Client: Which surface of the target does this binder cover?

Consultant: The target is an SGNH/GDSL hydrolase family protein from an unclassified Pseudoalteromonas. The modelled site takes in a helix near its N-terminus, the following strand and several surrounding loops.

Client: Here is the target sequence: MNISLIGDSIRMHSQDYTVENLPIDWFVNFPLENCESSNKIVTHISKWLCEPCDIIHINCGLHDIRFNQGASQKVSSITQYQANLKIIFDYLSRLNCKVIWATSTPFNENVHNQHKESKRYLADVIEYNQVSCKLAREYDFTINDLYEQLTDIGYDNLLLDDGLHFNKSGNALIGQLVSESIWACSRYK

And here is the starting design, an 88-residue minibinder: MAYTPQEIVKIYYRLALKYEREEGPDDEPFARAYYMKKYKAEFMADIEENGIEGVEEIEEIYEKLLQEYIEMYEEYEEALEEDEDYWD

Predicted complex (target, then binder):
Amino acid sequence: MNISLIGDSIRMHSQDYTVENLPIDWFVNFPLENCESSNKIVTHISKWLCEPCDIIHINCGLHDIRFNQGASQKVSSITQYQANLKIIFDYLSRLNCKVIWATSTPFNENVHNQHKESKRYLADVIEYNQVSCKLAREYDFTINDLYEQLTDIGYDNLLLDDGLHFNKSGNALIGQLVSESIWACSRYK
Amino acid sequence: MAYTPQEIVKIYYRLALKYEREEGPDDEPFARAYYMKKYKAEFMADIEENGIEGVEEIEEIYEKLLQEYIEMYEEYEEALEEDEDYWD
């Protein structure tokens, strides 16, 4: 089984726990770089997926919603995000792979915005996840709703002091959730 | 069934992750490279002691994987330095 992981720092920090929870004879591939926003994924996805894969697990959104230091606009407007996802999803749908779309993860907005020069708002994550999930359903992709799962479990004690990134326990939990979705997906025809 | 050299490296990589989980700080991303480096000699000795052939090939694959994690961490640190929003 050949698995590809595509995503931002949330993927990068959890990817090794995902590998740990999958069968030893499965190959798990991922970019050695942060995939960042939907803008970067549009231009890089063919490079990152140049090798055959059976299952793709992909997330993006946290970079798209970011207000850079001093910015009055997000990195990607919701219209641009949707347009980028259509391009990405068209590409993915042409691959002979099963696709798992993962929602962007929750964070502590107050802690994040007090500690960082860049800003993010949880309302934007919710709105962007609604748009991305609607599109993923239209493409008949499997959805790994990390946002809902982490919210239901509770994430207050799983975040680092920046309010955005996860500690070791949080990354292990995300790695477990990702591996469980990949395993479940591998059992479909 | 006998494991391939790549699968053997993956077994020891997973053991390094176990040590990171048990010993590592809760707030450091990508500490895997440190534990892979710290236990490398021990792992290679264990491979030889268990009579597993091809230890030179296994060590080469392990070192290549270790360098990929080192490069990933260095690229992450450089990206943070280039974006002054995170530092000042």

Consultant: All the structures and binding outcomes are computational estimates, and none has been measured. Each step is compared with the reference, meaning the best design so far.

Client: How does binding shift, if at all, with Tyr86Leu?

Consultant: It shifts upward in the prediction, and Leu86 enters the reference. The starting design cannot be placed reliably on the target, whereas this variant can. Leu86, in the binder's C-terminal tail, only grazes target Asn34, Glu36 and His63, so its contacts don't explain the gain.

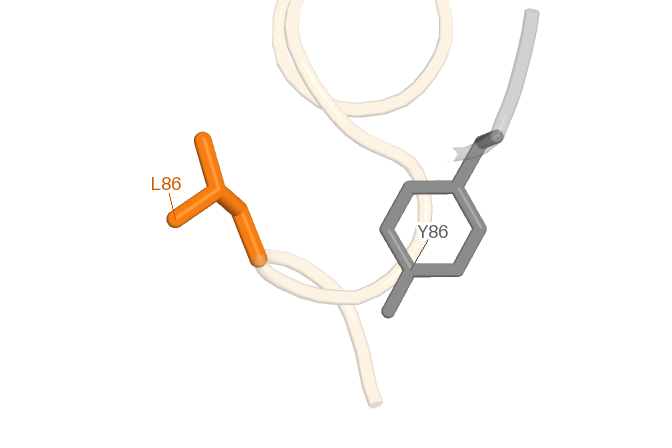
Tyr86Leu, with the old binder laid onto the new pose, the old side chain gray and the new one orange; target residues, blue in close-ups, are too distant to appear here. In every panel, a dashed line is a polar contact in that particular model; the text follows the consensus of the predictions, so the two can differ.

Client: Is binding preserved, improved or reduced following Asp26Glu + Met72Ala?

Consultant: Greatly reduced, by prediction, so both are dropped. In the reference, binder loop residue Asp26 rests against target Asn167 and hydrogen bonds to the backbone of target Lys168. Met72, on the binder's third helix, nestles against target Met12, Phe30 and Leu32. The variant has no dependable placement. A longer acid might disturb the loop, and alanine might leave that hydrophobic patch uncovered, but the effects can't be separated.

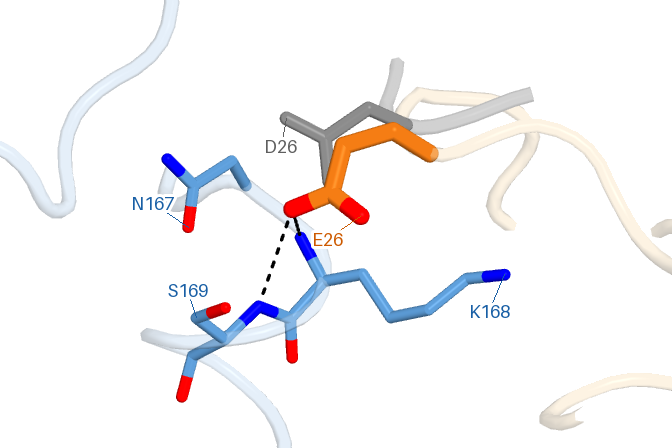
Asp26Glu beside target Asn167, Lys168 and Ser169.

Client: What's the effect of Arg32Gln on binding?

Consultant: Positive, as computed, and Gln32 is kept. On the binder's second helix, arginine lies against target Asp16 and forms a salt bridge with it, while the shorter, neutral glutamine offers a hydrogen bond. Elsewhere, binder Pro25 gains a backbone hydrogen bond to target Lys168, and binder Asp88 pairs with target Arg66. The benefit may come from how the whole binder settles.

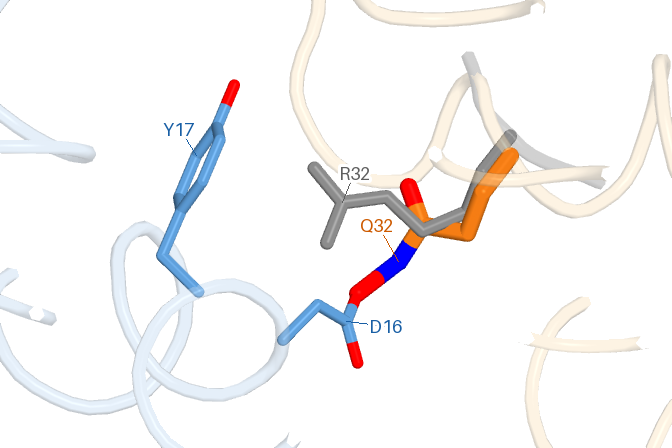
Arg32Gln with target Asp16 and Tyr17.

Client: Does Tyr69Lys reduce affinity?

Consultant: No, predicted affinity seems steady, and the reference stands. Tyr69, on the binder's third helix, touches and hydrogen bonds to target Asp16, and lysine replaces that with a salt bridge. Binder Glu20 gains a hydrogen bond to target Tyr17, while binder Pro25 loses its bond to target Lys168. It looks like an even trade.

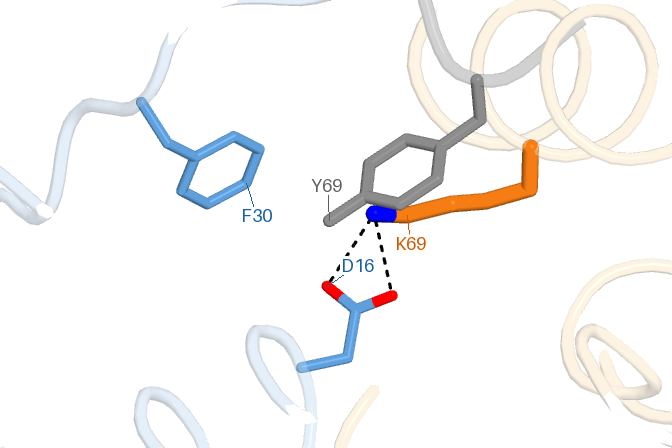
Tyr69Lys with target Asp16 and Phe30.

Client: Does the Glu68Lys variant bind less or more avidly than the reference?

Consultant: About equally avidly in the model, so Glu68 stays. Either side chain leans from the binder's third helix onto target Leu32. That contact probably uses the hydrocarbon stem both residues share, leaving the charge at the tip unimportant.

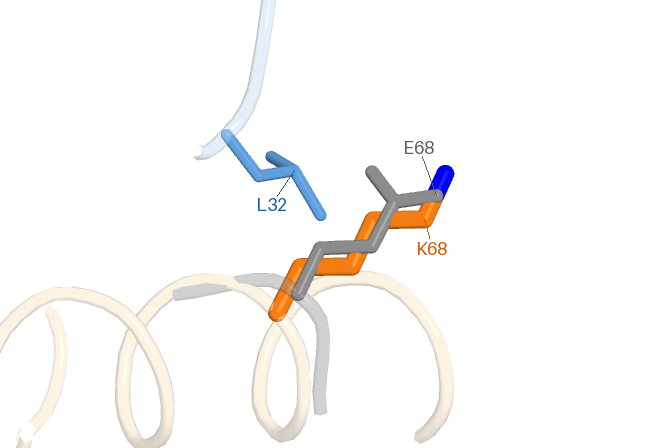
Glu68Lys next to target Leu32.

Client: Which way does binding move, if at all, with Gln32Lys?

Consultant: Downward, by prediction, so Gln32 remains. Lysine exchanges the hydrogen bond to target Asp16 for packing and a salt bridge, and binder Pro25 loses its bond to target Lys168. Both arginine and lysine trail glutamine, which suggests that a long, positive side chain suits this spot poorly despite the nearby acid.

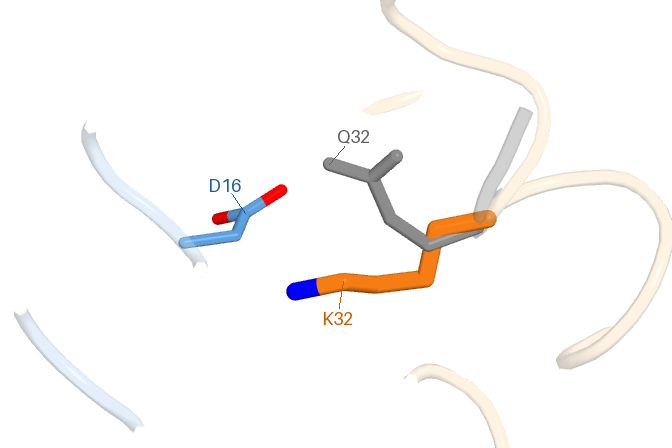
Gln32Lys next to target Asp16.

Client: Does Met72Phe preserve, improve or reduce binding?

Consultant: It reduces predicted binding and is set aside. Methionine reaches target Met12, Phe30 and Leu32, but the ring misses Phe30. In the tail, binder Trp87 also loses its hydrogen bonds to target His13 and Asn34. Both side chains are hydrophobic, so shape is the likely difference: a rigid ring cannot follow a surface as methionine can.

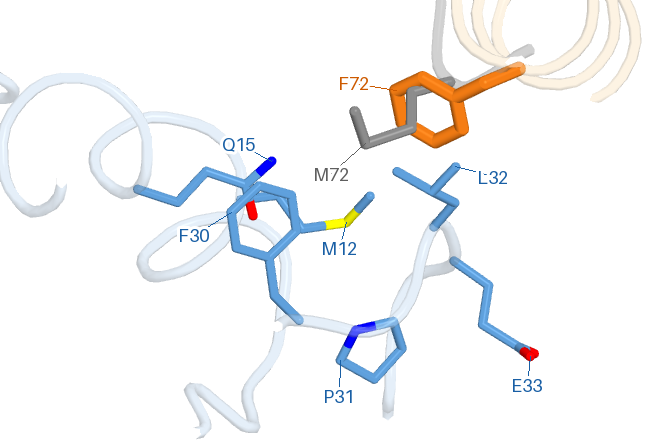
Met72Phe among target residues including Met12, Phe30 and Leu32.

Client: How does Tyr13Phe affect binding?

Consultant: Positively, in the prediction, and Phe13 joins the reference. On the binder's first helix, the ring still lies against target Asp16, but the hydroxyl and its hydrogen bond to that residue are gone. Burying a hydroxyl means stripping away its water, and this bond may not repay that cost.

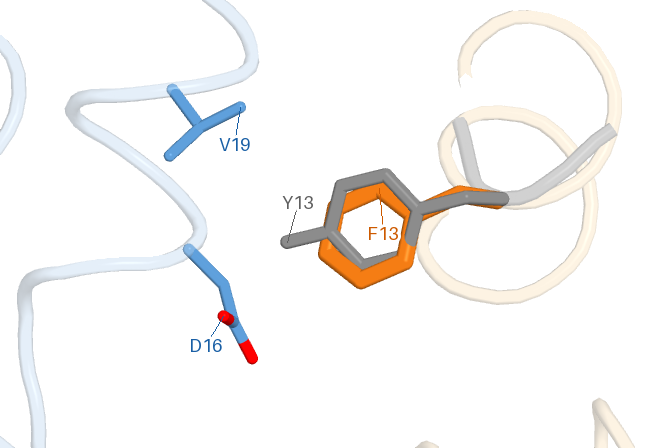
Tyr13Phe with target Asp16 and Val19.

Client: Does Glu68Gln lower affinity?

Consultant: No, computed affinity seems to hold, and the reference is unchanged. Glutamine rests on target Leu32 just as glutamate does. Negative, positive and neutral side chains all fare alike here, supporting the idea that the stem makes the contact.

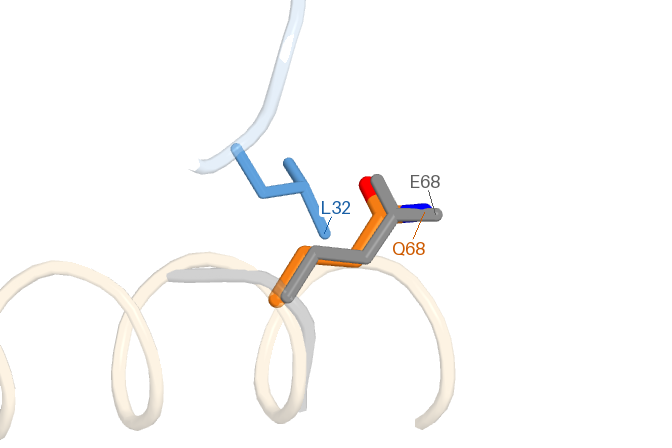
Glu68Gln next to target Leu32.

Client: Is binding less or more avid with Met72Arg?

Consultant: Far less avid, as modelled, so Met72 stays. Arginine keeps contact with target Met12 and forms a salt bridge to target Asp16, but leaves target Leu32. Binder Trp87 again loses its bonds to target His13 and Asn34. An ion pair is apparently a poor replacement for covering this nonpolar patch.

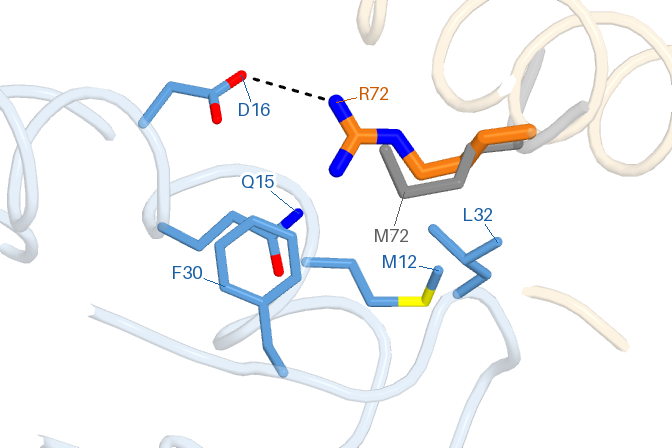
Met72Arg with target Met12, Gln15, Asp16, Phe30 and Leu32.

Client: Does binding shift with Gln32Ala?

Consultant: It doesn't shift appreciably in the prediction, so Gln32 is retained. In this reference glutamine only brushes target Asp16, and alanine makes no lasting contact. Glutamine's earlier advantage may therefore owe more to removing arginine than to its own hydrogen bond.

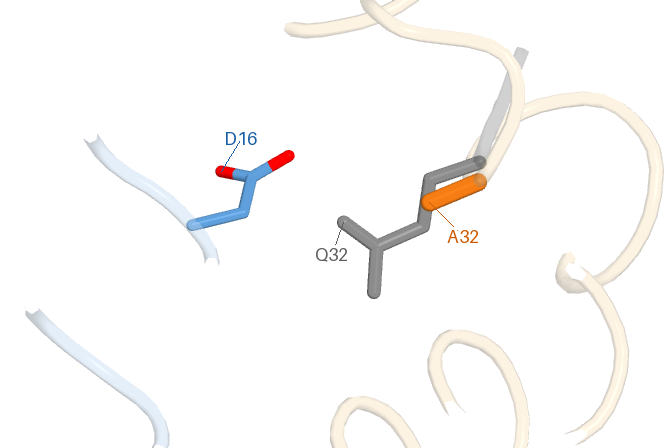
Gln32Ala near target Asp16.

Client: After Glu84Leu, is binding preserved, improved or reduced?

Consultant: Sharply reduced, by prediction, and Glu84 stays. This binder tail residue only skims target His115 and Lys116, and leucine finds no stable partner. Binder Trp87 loses its bonds to target His13 and Asn34 and gains one to target His165. So faint a contact hardly explains so large a loss, though an acid near a lysine may help position the tail.

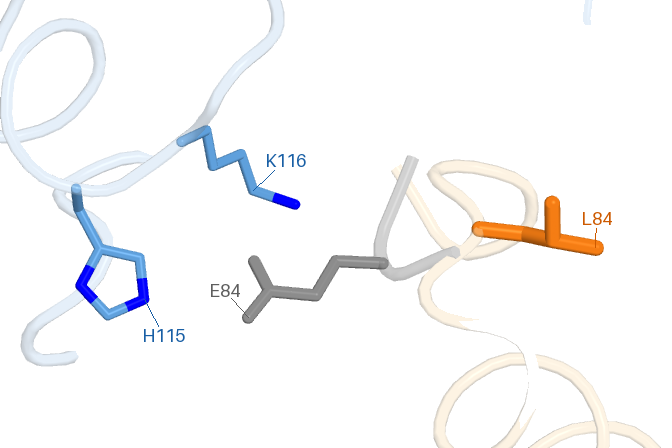
Glu84Leu with target His115 and Lys116.

Client: What's the verdict on Met72Trp?

Consultant: Negative, and strongly so for predicted binding, so the reference stands. Methionine here touches target Met12 and Leu32, whereas tryptophan touches target Gln15, Phe30 and Leu32. The binder's first helix loses contacts with target Ile24, Glu20 and Lys168, suggesting that the bulky ring pushes the binder out of position.

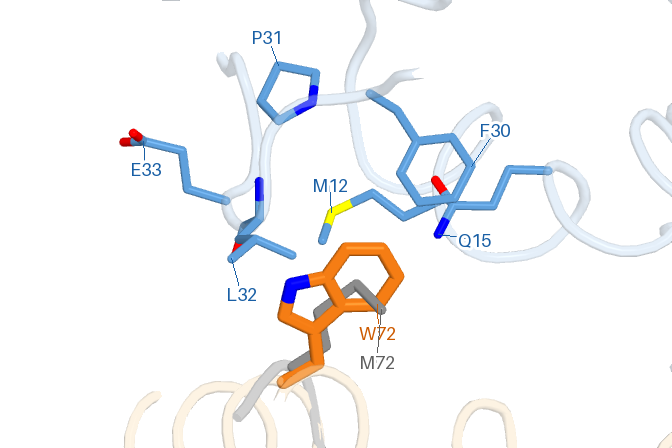
Met72Trp among target residues including Met12, Gln15, Phe30 and Leu32.

Client: Does Leu17Val + Tyr69Lys reduce affinity?

Consultant: No, predicted affinity seems to increase, and both are carried forward. On the binder's first helix, the smaller valine keeps leucine's contacts with target Tyr17 and Glu20 but withdraws from target Asp16. Binder Lys69 forms a salt bridge with that aspartate in place of tyrosine's hydrogen bond. Tyr69Lys alone is neutral on an earlier reference, so valine or the combination may be responsible, but valine is never tested alone.

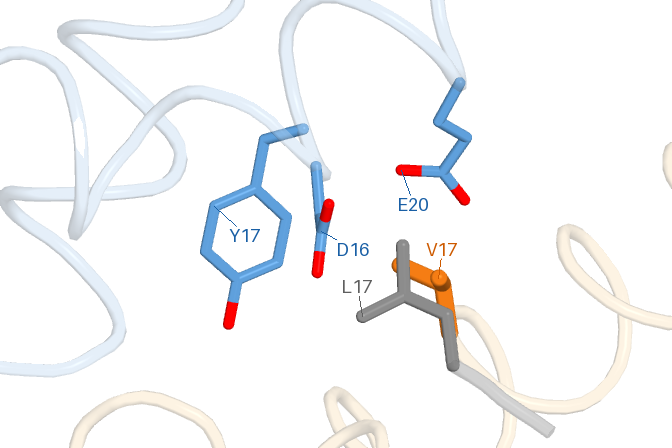
Leu17Val with target Asp16, Tyr17 and Glu20.

Client: On this new reference, does Met72Phe bind less or more avidly?

Consultant: Less avidly again, as computed, so methionine remains. Here it touches target Phe30 and Leu32, while phenylalanine touches target Met12 and Leu32. Binder Trp87 loses its hold on target Ser9 and His13, and new tail contacts with target Asn34 and Arg66 apparently don't compensate. The same outcome in two backgrounds strengthens the case for a poor fit.

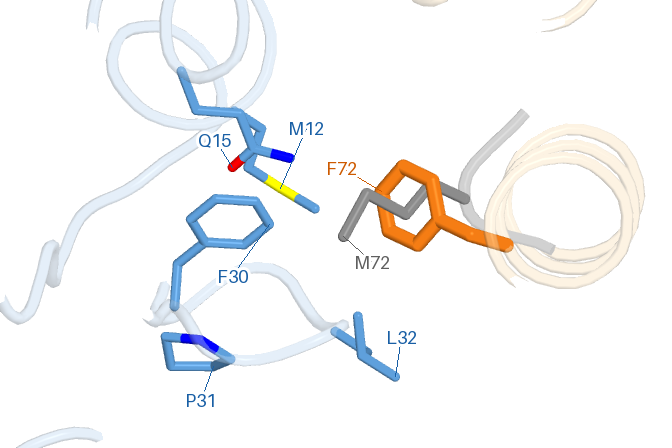
Met72Phe with target Met12, Gln15, Phe30, Pro31 and Leu32.

Client: How does binding shift, if at all, with Glu42Ala?

Consultant: Upward, in the model, and Ala42 is kept. Neither side chain at this position on the binder's second helix has a consistent target contact. Binder Asp88 gains a salt bridge to target Arg66, but nothing local explains the result. Alanine favors helices, so an indirect effect is possible.

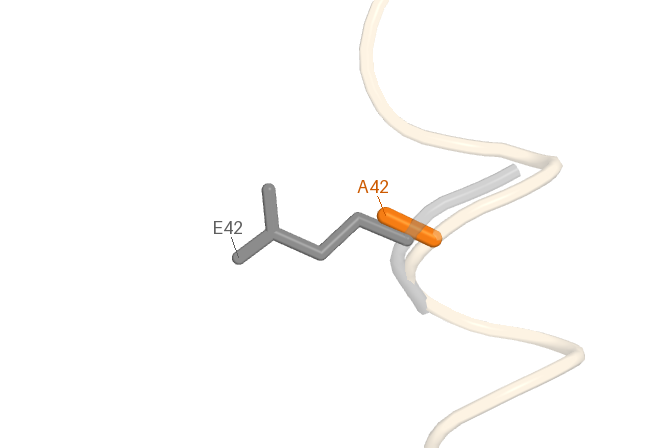
Glu42Ala, with no target residue near enough to be drawn.

Client: What does Gln32His do to binding?

Consultant: Negative is the prediction, so Gln32 stays. Glutamine now lies against target Asp16 and hydrogen bonds to target Tyr17. Histidine touches both without that bond, and binder Phe13 loses contact with target Val19. Since alanine is tolerated on an earlier reference, an awkwardly fitting ring seems a likelier cause than the missing bond alone.

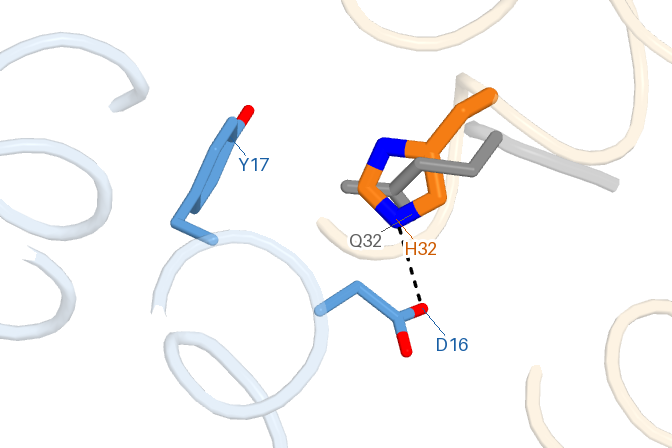
Gln32His with target Asp16 and Tyr17.

Client: Does Arg14Val preserve, improve or reduce binding?

Consultant: It improves predicted binding, and Val14 is adopted. From the binder's first helix, arginine hydrogen bonds to the backbone of target Val19, Glu20 and Leu22 and rests on target Glu20 and Ile24. Valine keeps only the packing against Glu20. Nearby, binder Lys10 moves a hydrogen bond from the backbone of target Ile24 to that of Pro23. Arginine's bonds may not cover the cost of immobilizing and dehydrating such a long, charged side chain.

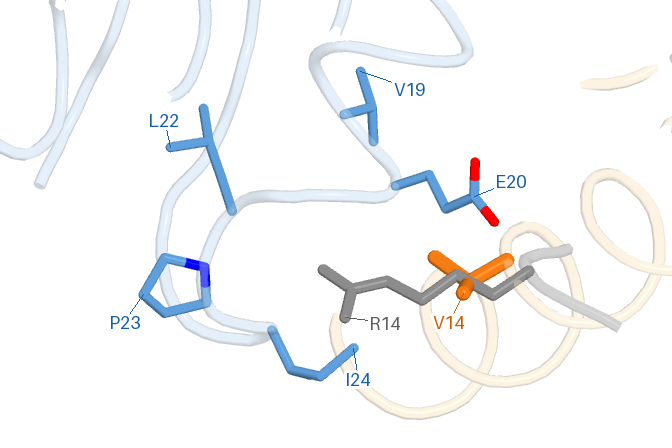
Arg14Val with target Val19, Glu20, Leu22, Pro23 and Ile24.

Client: Which design is best overall?

Consultant: The one carrying Tyr13Phe + Arg14Val + Leu17Val + Arg32Gln + Glu42Ala + Tyr69Lys + Tyr86Leu. It is predicted to bind far better than the start, with a confidently modelled interface. Its sequence is: MAYTPQEIVKIYFVLAVKYEREEGPDDEPFAQAYYMKKYKAAFMADIEENGIEGVEEIEEIYEKLLQEKIEMYEEYEEALEEDEDLWD

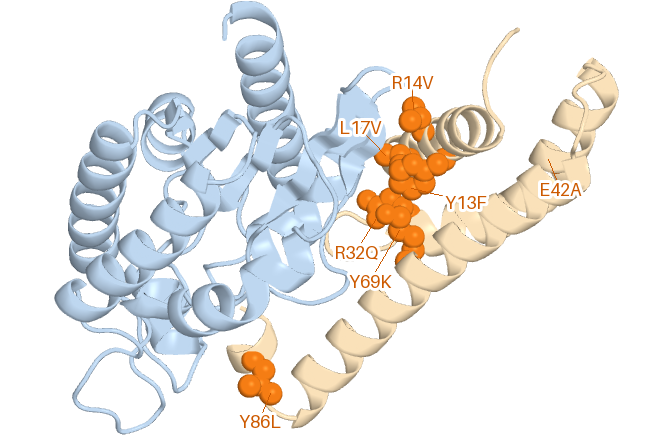
The whole final complex, with the target pale blue, the binder pale orange and the side chains that differ from the start as orange spheres.

Client: So what does this target want from a binder?

Consultant: Along the binder's first helix, the predictions favor nonpolar side chains: phenylalanine at 13 and compact valines at 14 and 17, lying against target Asp16, Tyr17, Val19 and Glu20. Binder Val17 is supported only together with Lys69, which pairs with target Asp16. At binder position 72 they favor flexible, hydrophobic methionine to cover target Met12, Phe30 and Leu32. Position 32 does best with glutamine or alanine, while position 68 tolerates either charge or none. Binder Leu86 and Ala42 are favored for reasons the contacts leave open.

The model also relies on binder residues that are never varied. Lys10 bonds to the target's backbone, Arg21 pairs with target Glu20, and Trp87 sits against target Ser9, Met12 and His13. Between them, binder Asp85 and Asp88 form salt bridges to target Lys116 and Arg120, so an acidic tail appears to suit that basic region.

The predictions argue against aromatic rings or arginine at binder position 72, against arginine, lysine or histidine at 32, and against replacing Glu84 with leucine. They also caution against choosing a side chain just because it adds a salt bridge or hydrogen bond, since on this surface fit seems to matter more.